The target is a DUF86 domain-containing protein from Caldicellulosiruptor. Its binding site is mostly helical, with a cluster of lysine and arginine side chains alongside hydrophobic and neutral polar ones. The binder is a 63-residue helical miniprotein.

Target sequence: MSGREVIIDKISKIMFRIKRIERFKYITFEDFKDNSNIQDVVAYNLLLIAQNLISLCNRIIAEKQFEVPENFEDIPEILANKKVISDASSVFIKKMIDLRNTIVYGYAQLDLNVAYDILKNDLNKLENVLKEIVDYLKI

Starting binder: MLTVEEALKIVQEVAKSRGVKLSEKRIQAAKEEIEDDPDVLDAISFGDRVASMRIADLIYLNN

All structures and outcomes here are computed rather than measured, so they may be mistaken. Each step makes one or two swaps in the working design, the best binder so far.

## Step 1: D39S+V50Y

D39S+V50Y is predicted to weaken binding. Beforehand, binder D39 forms a salt bridge with target K10 and rests against Q51 and N52, while binder V50 touches target L47. The variant cannot be placed reliably on the target, leaving the cause open, and both swaps are dropped.

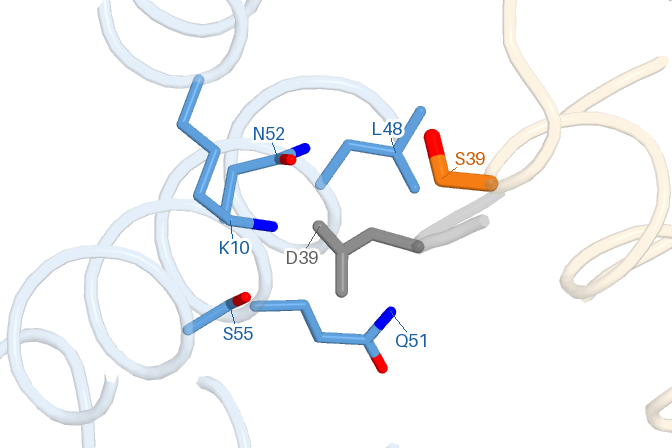
D39S near target K10, L48, Q51, N52 and S55, with the old side chain gray, the new one orange and target residues blue. Here and below, any dashes link polar atoms that lie close in one sampled model; some don't hold up in repeat predictions, and the text doesn't count them.

## Step 2: E33D+D36N

Versus the working design, E33D+D36N is expected to bind worse. In binder helix 2, it shortens the glutamate paired with target R17 and neutralizes the aspartate that makes a backbone hydrogen bond with target K13. Poorer charge pairing is plausible, but there is no dependable pose to check. Neither swap stays.

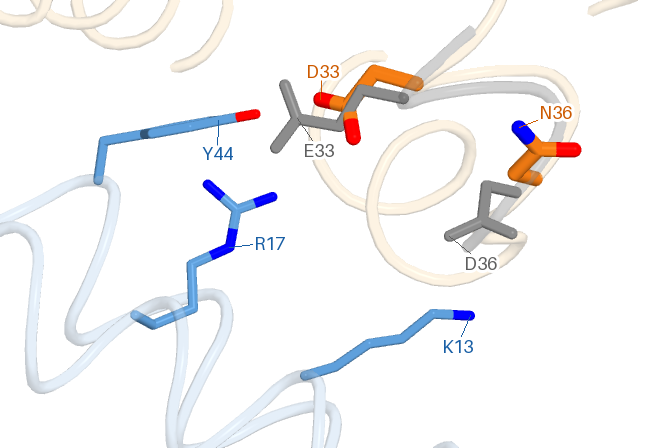
E33D+D36N with target K13, R17 and Y44.

## Step 3: R54A

R54A greatly improves predicted affinity. The arginine in binder helix 4 lies against target Y44 and hydrogen-bonds to it, whereas alanine keeps only the packing. A methyl group may fit beside the ring more easily, and it removes a positive charge from a binder facing an arginine-rich site. R54A joins the working design.

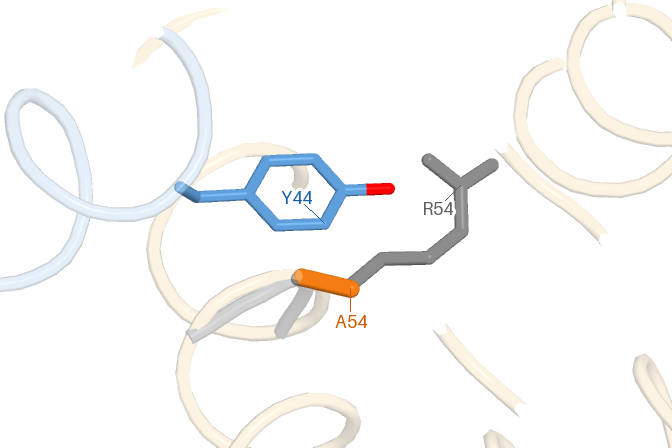
R54A beside target Y44.

## Step 4: V50A+A56T

With V50A+A56T, predicted binding stays about level. Alanine at binder position 50 nearly loses touch with target Y44 and L47. Threonine at 56 reaches target N37 and hydrogen-bonds to D40, both of which the old alanine only grazed. The loss and gain may cancel, and the pair is set aside.

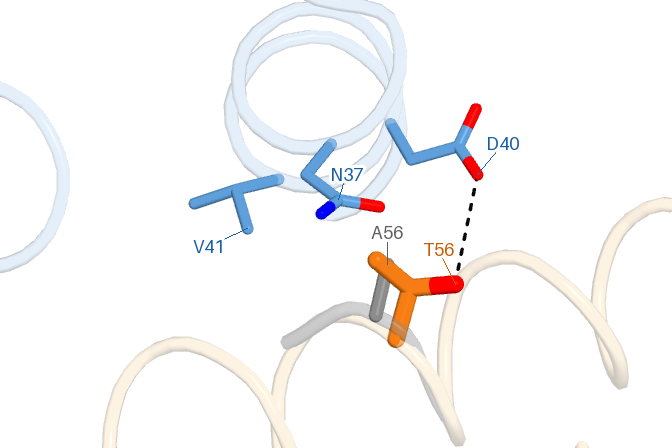
A56T with target N37, D40 and V41.

## Step 5: S23T+L61Y

Applied to the working design, S23T+L61Y strongly favors modelled binding. Binder position 23, in a loop, has no lasting target contact either way. In helix 4, the new tyrosine keeps leucine's packing against target R20, R23 and V41 and adds a hydrogen bond to the R20 backbone. That bond may help, though this step cannot separate the swaps. Both are carried forward.

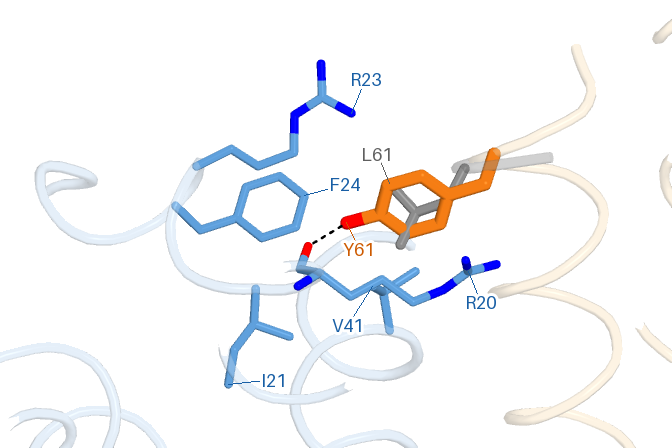
L61Y with target R20, I21, R23, F24 and V41.

## Step 6: R49Y+Y60R

Predicted engagement of the target falls sharply with R49Y+Y60R. Binder position 49 only skims the target as either residue. Binder Y60, however, lies against target R23, F24 and V41, and arginine trades these for target N37. Lost packing and added positive charge near the target's arginines could both hurt. The pair is dropped.

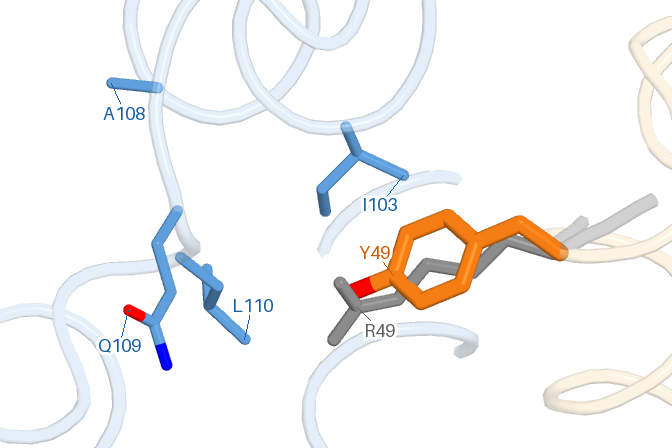
R49Y with target I103, A108, Q109 and L110.

## Step 7: D57P

D57P is predicted to weaken binding severely. Binder D57 forms salt bridges with target R17 and R20, hydrogen-bonds to N45 and leans on Y44. Proline has no charge and tends to break helices, so it probably costs both the polar network and the shape of helix 4. No reliable pose emerges, and aspartate stays.

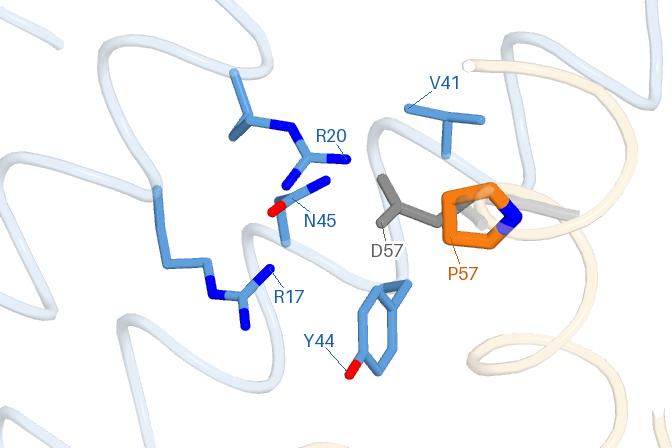
D57P with target R17, R20, V41, Y44 and N45.

## Step 8: Y61L

Compared with the working design, Y61L is computed to bind worse. Leucine still fits against target R20, R23 and V41 and also touches F24, but the hydrogen bond to the R20 backbone disappears. With binder T23 unchanged, this isolates a benefit from tyrosine, plausibly through its hydroxyl. The binder keeps Y61.

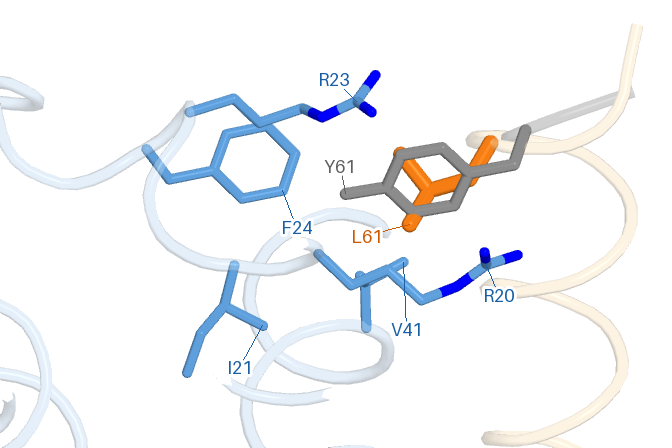
Y61L with target R20, I21, R23, F24 and V41.

## Step 9: R49L

R49L lowers predicted affinity. The binder's arginine only brushes target A108, Q109 and L110, and leucine just grazes target I103. Such faint contacts do not explain the loss, and the swap is discarded.

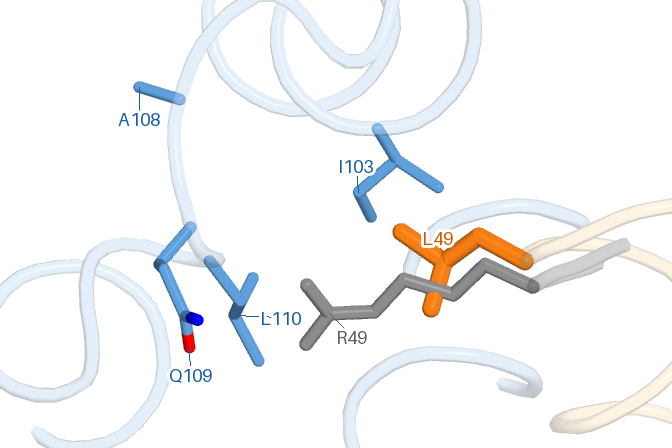
R49L with target I103, A108, Q109 and L110.

## Step 10: D37Y+Y60E

For D37Y+Y60E, modelled binding moves neither clearly up nor down. Binder loop position 37 gives up salt bridges with target K13 and R17 for simple packing against K13. Glutamate at binder position 60 retains contact with target F24 and V41 and pairs with R23. The new charge pair may offset those lost. The working design stands.

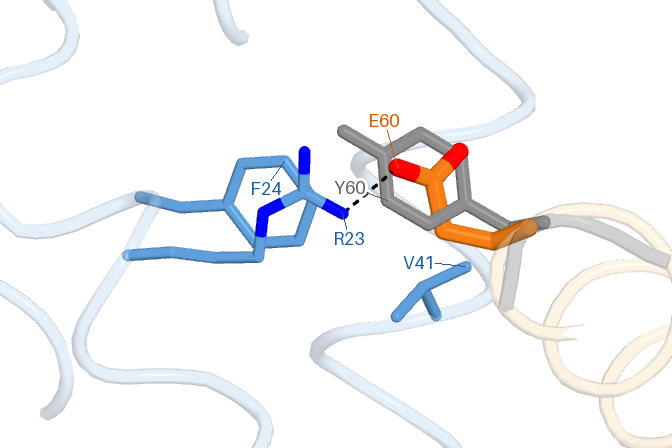
Y60E with target R23, F24 and V41.

## Step 11: V50F

In the working design, V50F is predicted to disfavor binding. Phenylalanine keeps valine's contact with target L47 and adds I103 and V104. Elsewhere, though, the charge pairs reshuffle, and binder D37 loses its bridges to target K13 and R17. The bulky ring may nudge the binder out of position, so valine stays.

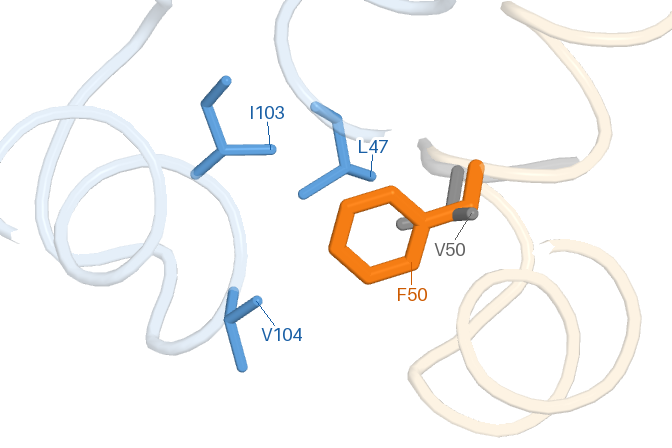
V50F with target L47, I103 and V104.

## Step 12: D39F+D48M

Computed engagement drops steeply with D39F+D48M. Binder D39 touches target L48 and hydrogen-bonds to N52, while binder D48 has no stable target contact. Phenylalanine cannot supply that side-chain bond and may be too large here, but without a trustworthy pose the cause is uncertain. Neither swap is kept.

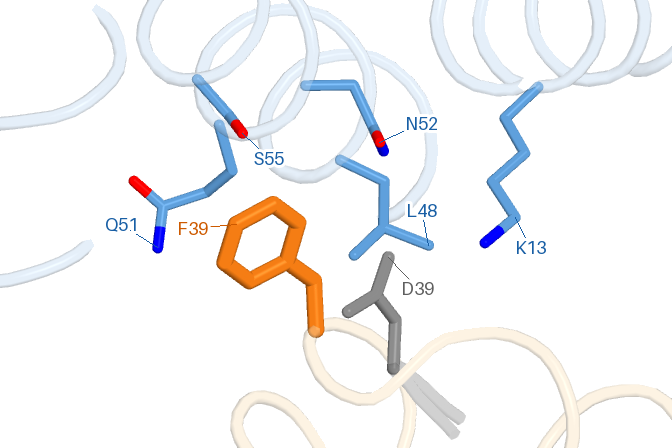
D39F with target K13, L48, Q51, N52 and S55.

## Step 13: D48P+Y61L

D48P+Y61L weakens predicted binding. Leucine again forfeits the hydrogen bond to the backbone of target R20. Proline at binder position 48, like aspartate, makes no lasting target contact. It could strain helix 4, but Y61L is already unfavorable alone, so proline's share is unclear. Both are dropped.

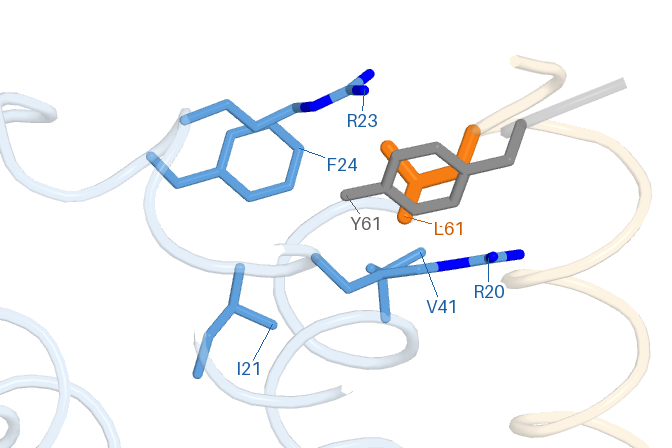
Y61L among target R20, I21, R23, F24 and V41.

## Step 14: Y61E

Against the working design, Y61E is expected to bind worse. Glutamate might seem a natural partner for target R20 and R23, yet it settles into no steady contact. Tyrosine's packing and backbone hydrogen bond both go, suggesting that opposite charge cannot replace fit here. Tyrosine stays.

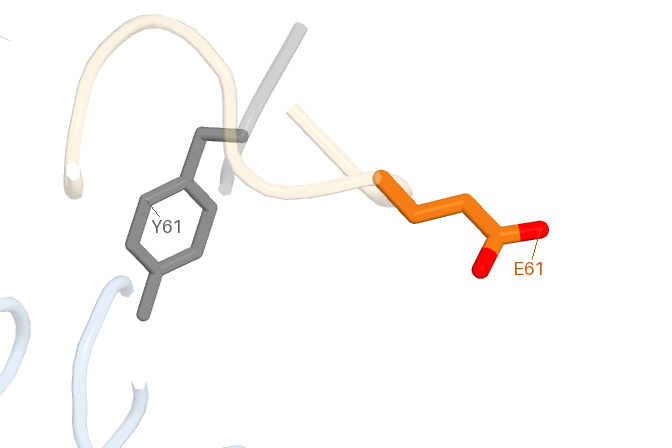
Y61E with the old binder laid onto the new pose and no target residue near enough to draw.

## Step 15: D57E+Y60Q

D57E+Y60Q greatly reduces predicted affinity. The longer acid at binder position 57 preserves the salt bridges to target R17 and R20 and the hydrogen bond to N45. Glutamine at binder position 60 loses tyrosine's hold on target R23, F24 and V41. That vacated patch is a likely contributor, though glutamate's extra length may also matter. Neither swap stays.

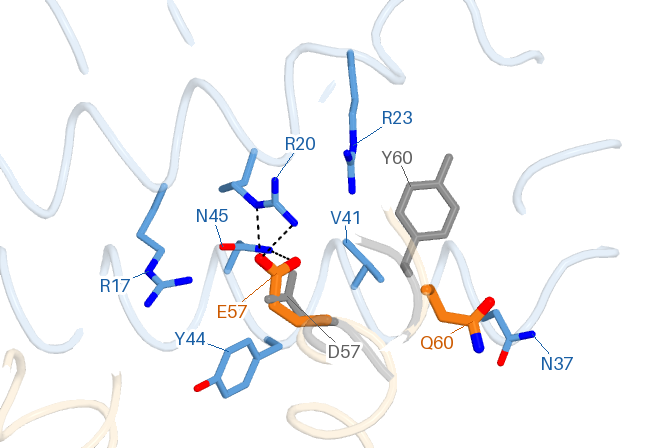
D57E+Y60Q with target R17, R20, R23, N37, V41, Y44 and N45.

## Step 16: D39N+D42E

With D39N+D42E, predicted binding moves upward. In binder helix 3, N39 keeps the hydrogen bond to target N52 and now rests against Q51 and N52 instead of L48. Binder E42 hydrogen-bonds to target Q51, where the shorter aspartate had no steady partner. These neutral target amides seem to reward well-placed hydrogen bonding. Both swaps enter the working design and share the credit.

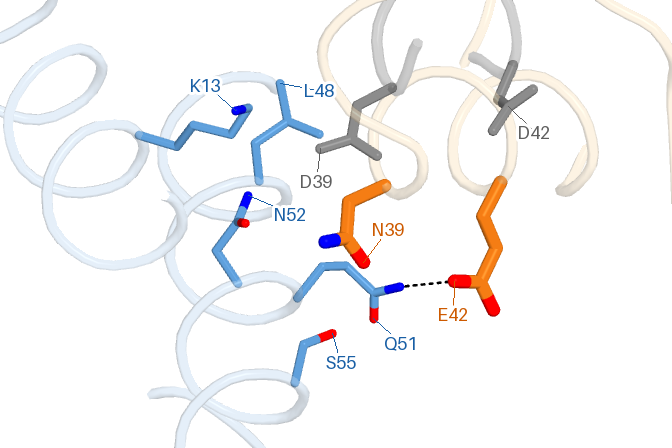
D39N+D42E with target K13, L48, Q51, N52 and S55.

## Step 17: V40L+A54L

Applied to the working design, V40L+A54L disfavors computed binding. Binder position 40 shifts from target L48 to Y44, which binder position 54 continues to touch. Two larger side chains may crowd that ring and displace the binder, consistent with binder N39 losing its hydrogen bond to target N52. The smaller residues stay.

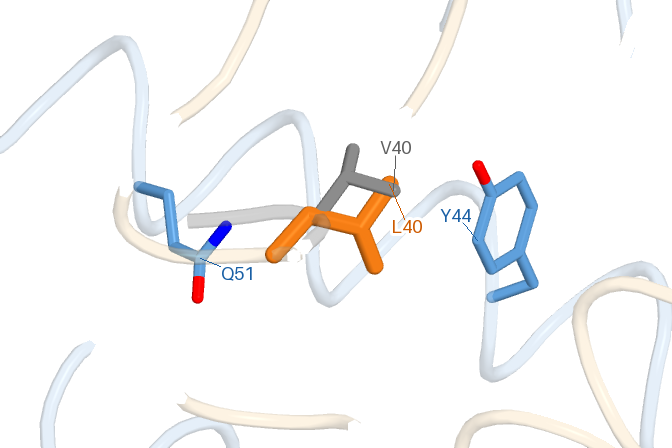
V40L with target Y44 and Q51, the old binder laid onto the new pose.

## Step 18: E33D+A43L

Predicted engagement is essentially unchanged by E33D+A43L. Shortening binder E33 removes its salt bridges with target R17 and R20. Leucine at binder position 43 settles against target L47, L48 and Q51, where alanine hardly reached the surface. Added packing may compensate for the lost charge pairs, but the swaps are not adopted.

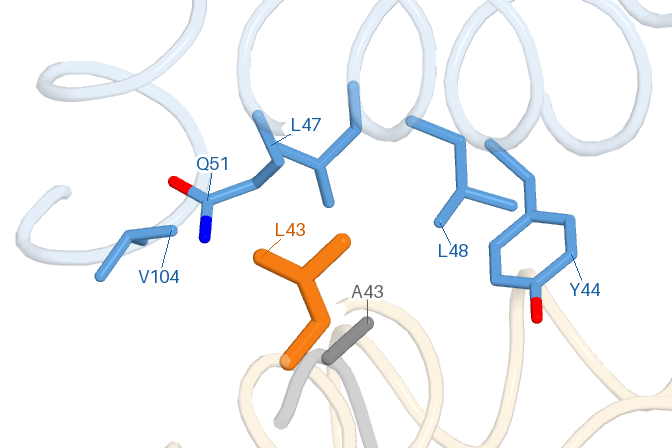
A43L with target Y44, L47, L48, Q51 and V104.

## Step 19: R49T

R49T has no clear effect on predicted binding. In the current working design, R49 hydrogen-bonds to the backbone of target T102 and I103 and lies against I103. Threonine keeps none of this, suggesting those contacts add little overall. The working design retains arginine.

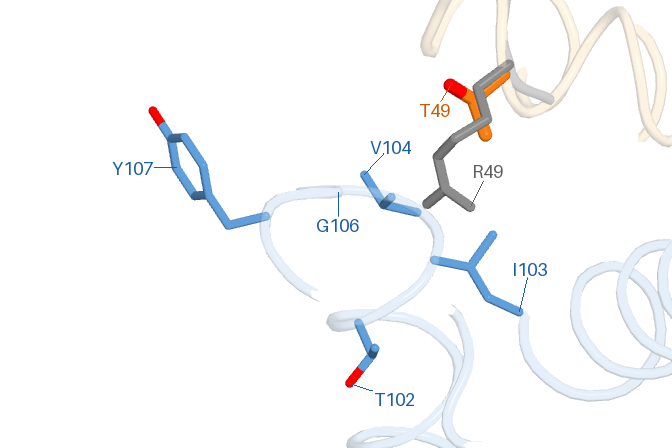
R49T with target T102, I103, V104, G106 and Y107.

## What this target wants

The best design overall carries S23T+D39N+D42E+R54A+L61Y and is predicted to bind far better than the start.

Final binder: MLTVEEALKIVQEVAKSRGVKLTEKRIQAAKEEIEDDPNVLEAISFGDRVASMAIADLIYYNN

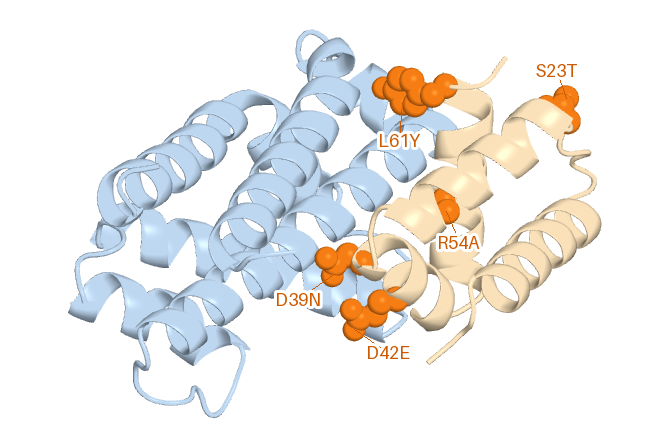
The final complex, with the target pale blue, the binder pale orange and side chains that differ from the start as orange spheres.

The predictions favor a binder anchored by helix 4. They prefer a small residue at binder position 54 against target Y44, and aspartate at 57 facing target R20 and N45. Binder position 61 does best with tyrosine, which combines packing with a hydrogen bond to the target backbone. Binder position 60 appears to need contact with target F24 and V41, which both tyrosine and glutamate provide.

Around this anchor, the favored design sets binder E33 and D36 against the target's basic cluster, and binder N39 and E42 against target N52 and Q51. Binder V40, F46, V50 and M53 supply hydrophobic packing, although F46 and M53 are never varied.

The predictions argue against arginine at binder position 54, proline at 57, an aromatic ring at 50, leucine at 49, and leucine or glutamate at 61. Paired swaps also cast doubt on extra bulk at 39, 40 and 54, and on arginine or glutamine at 60. Across this site, how well a side chain fits seems to matter more than how much of the target it touches.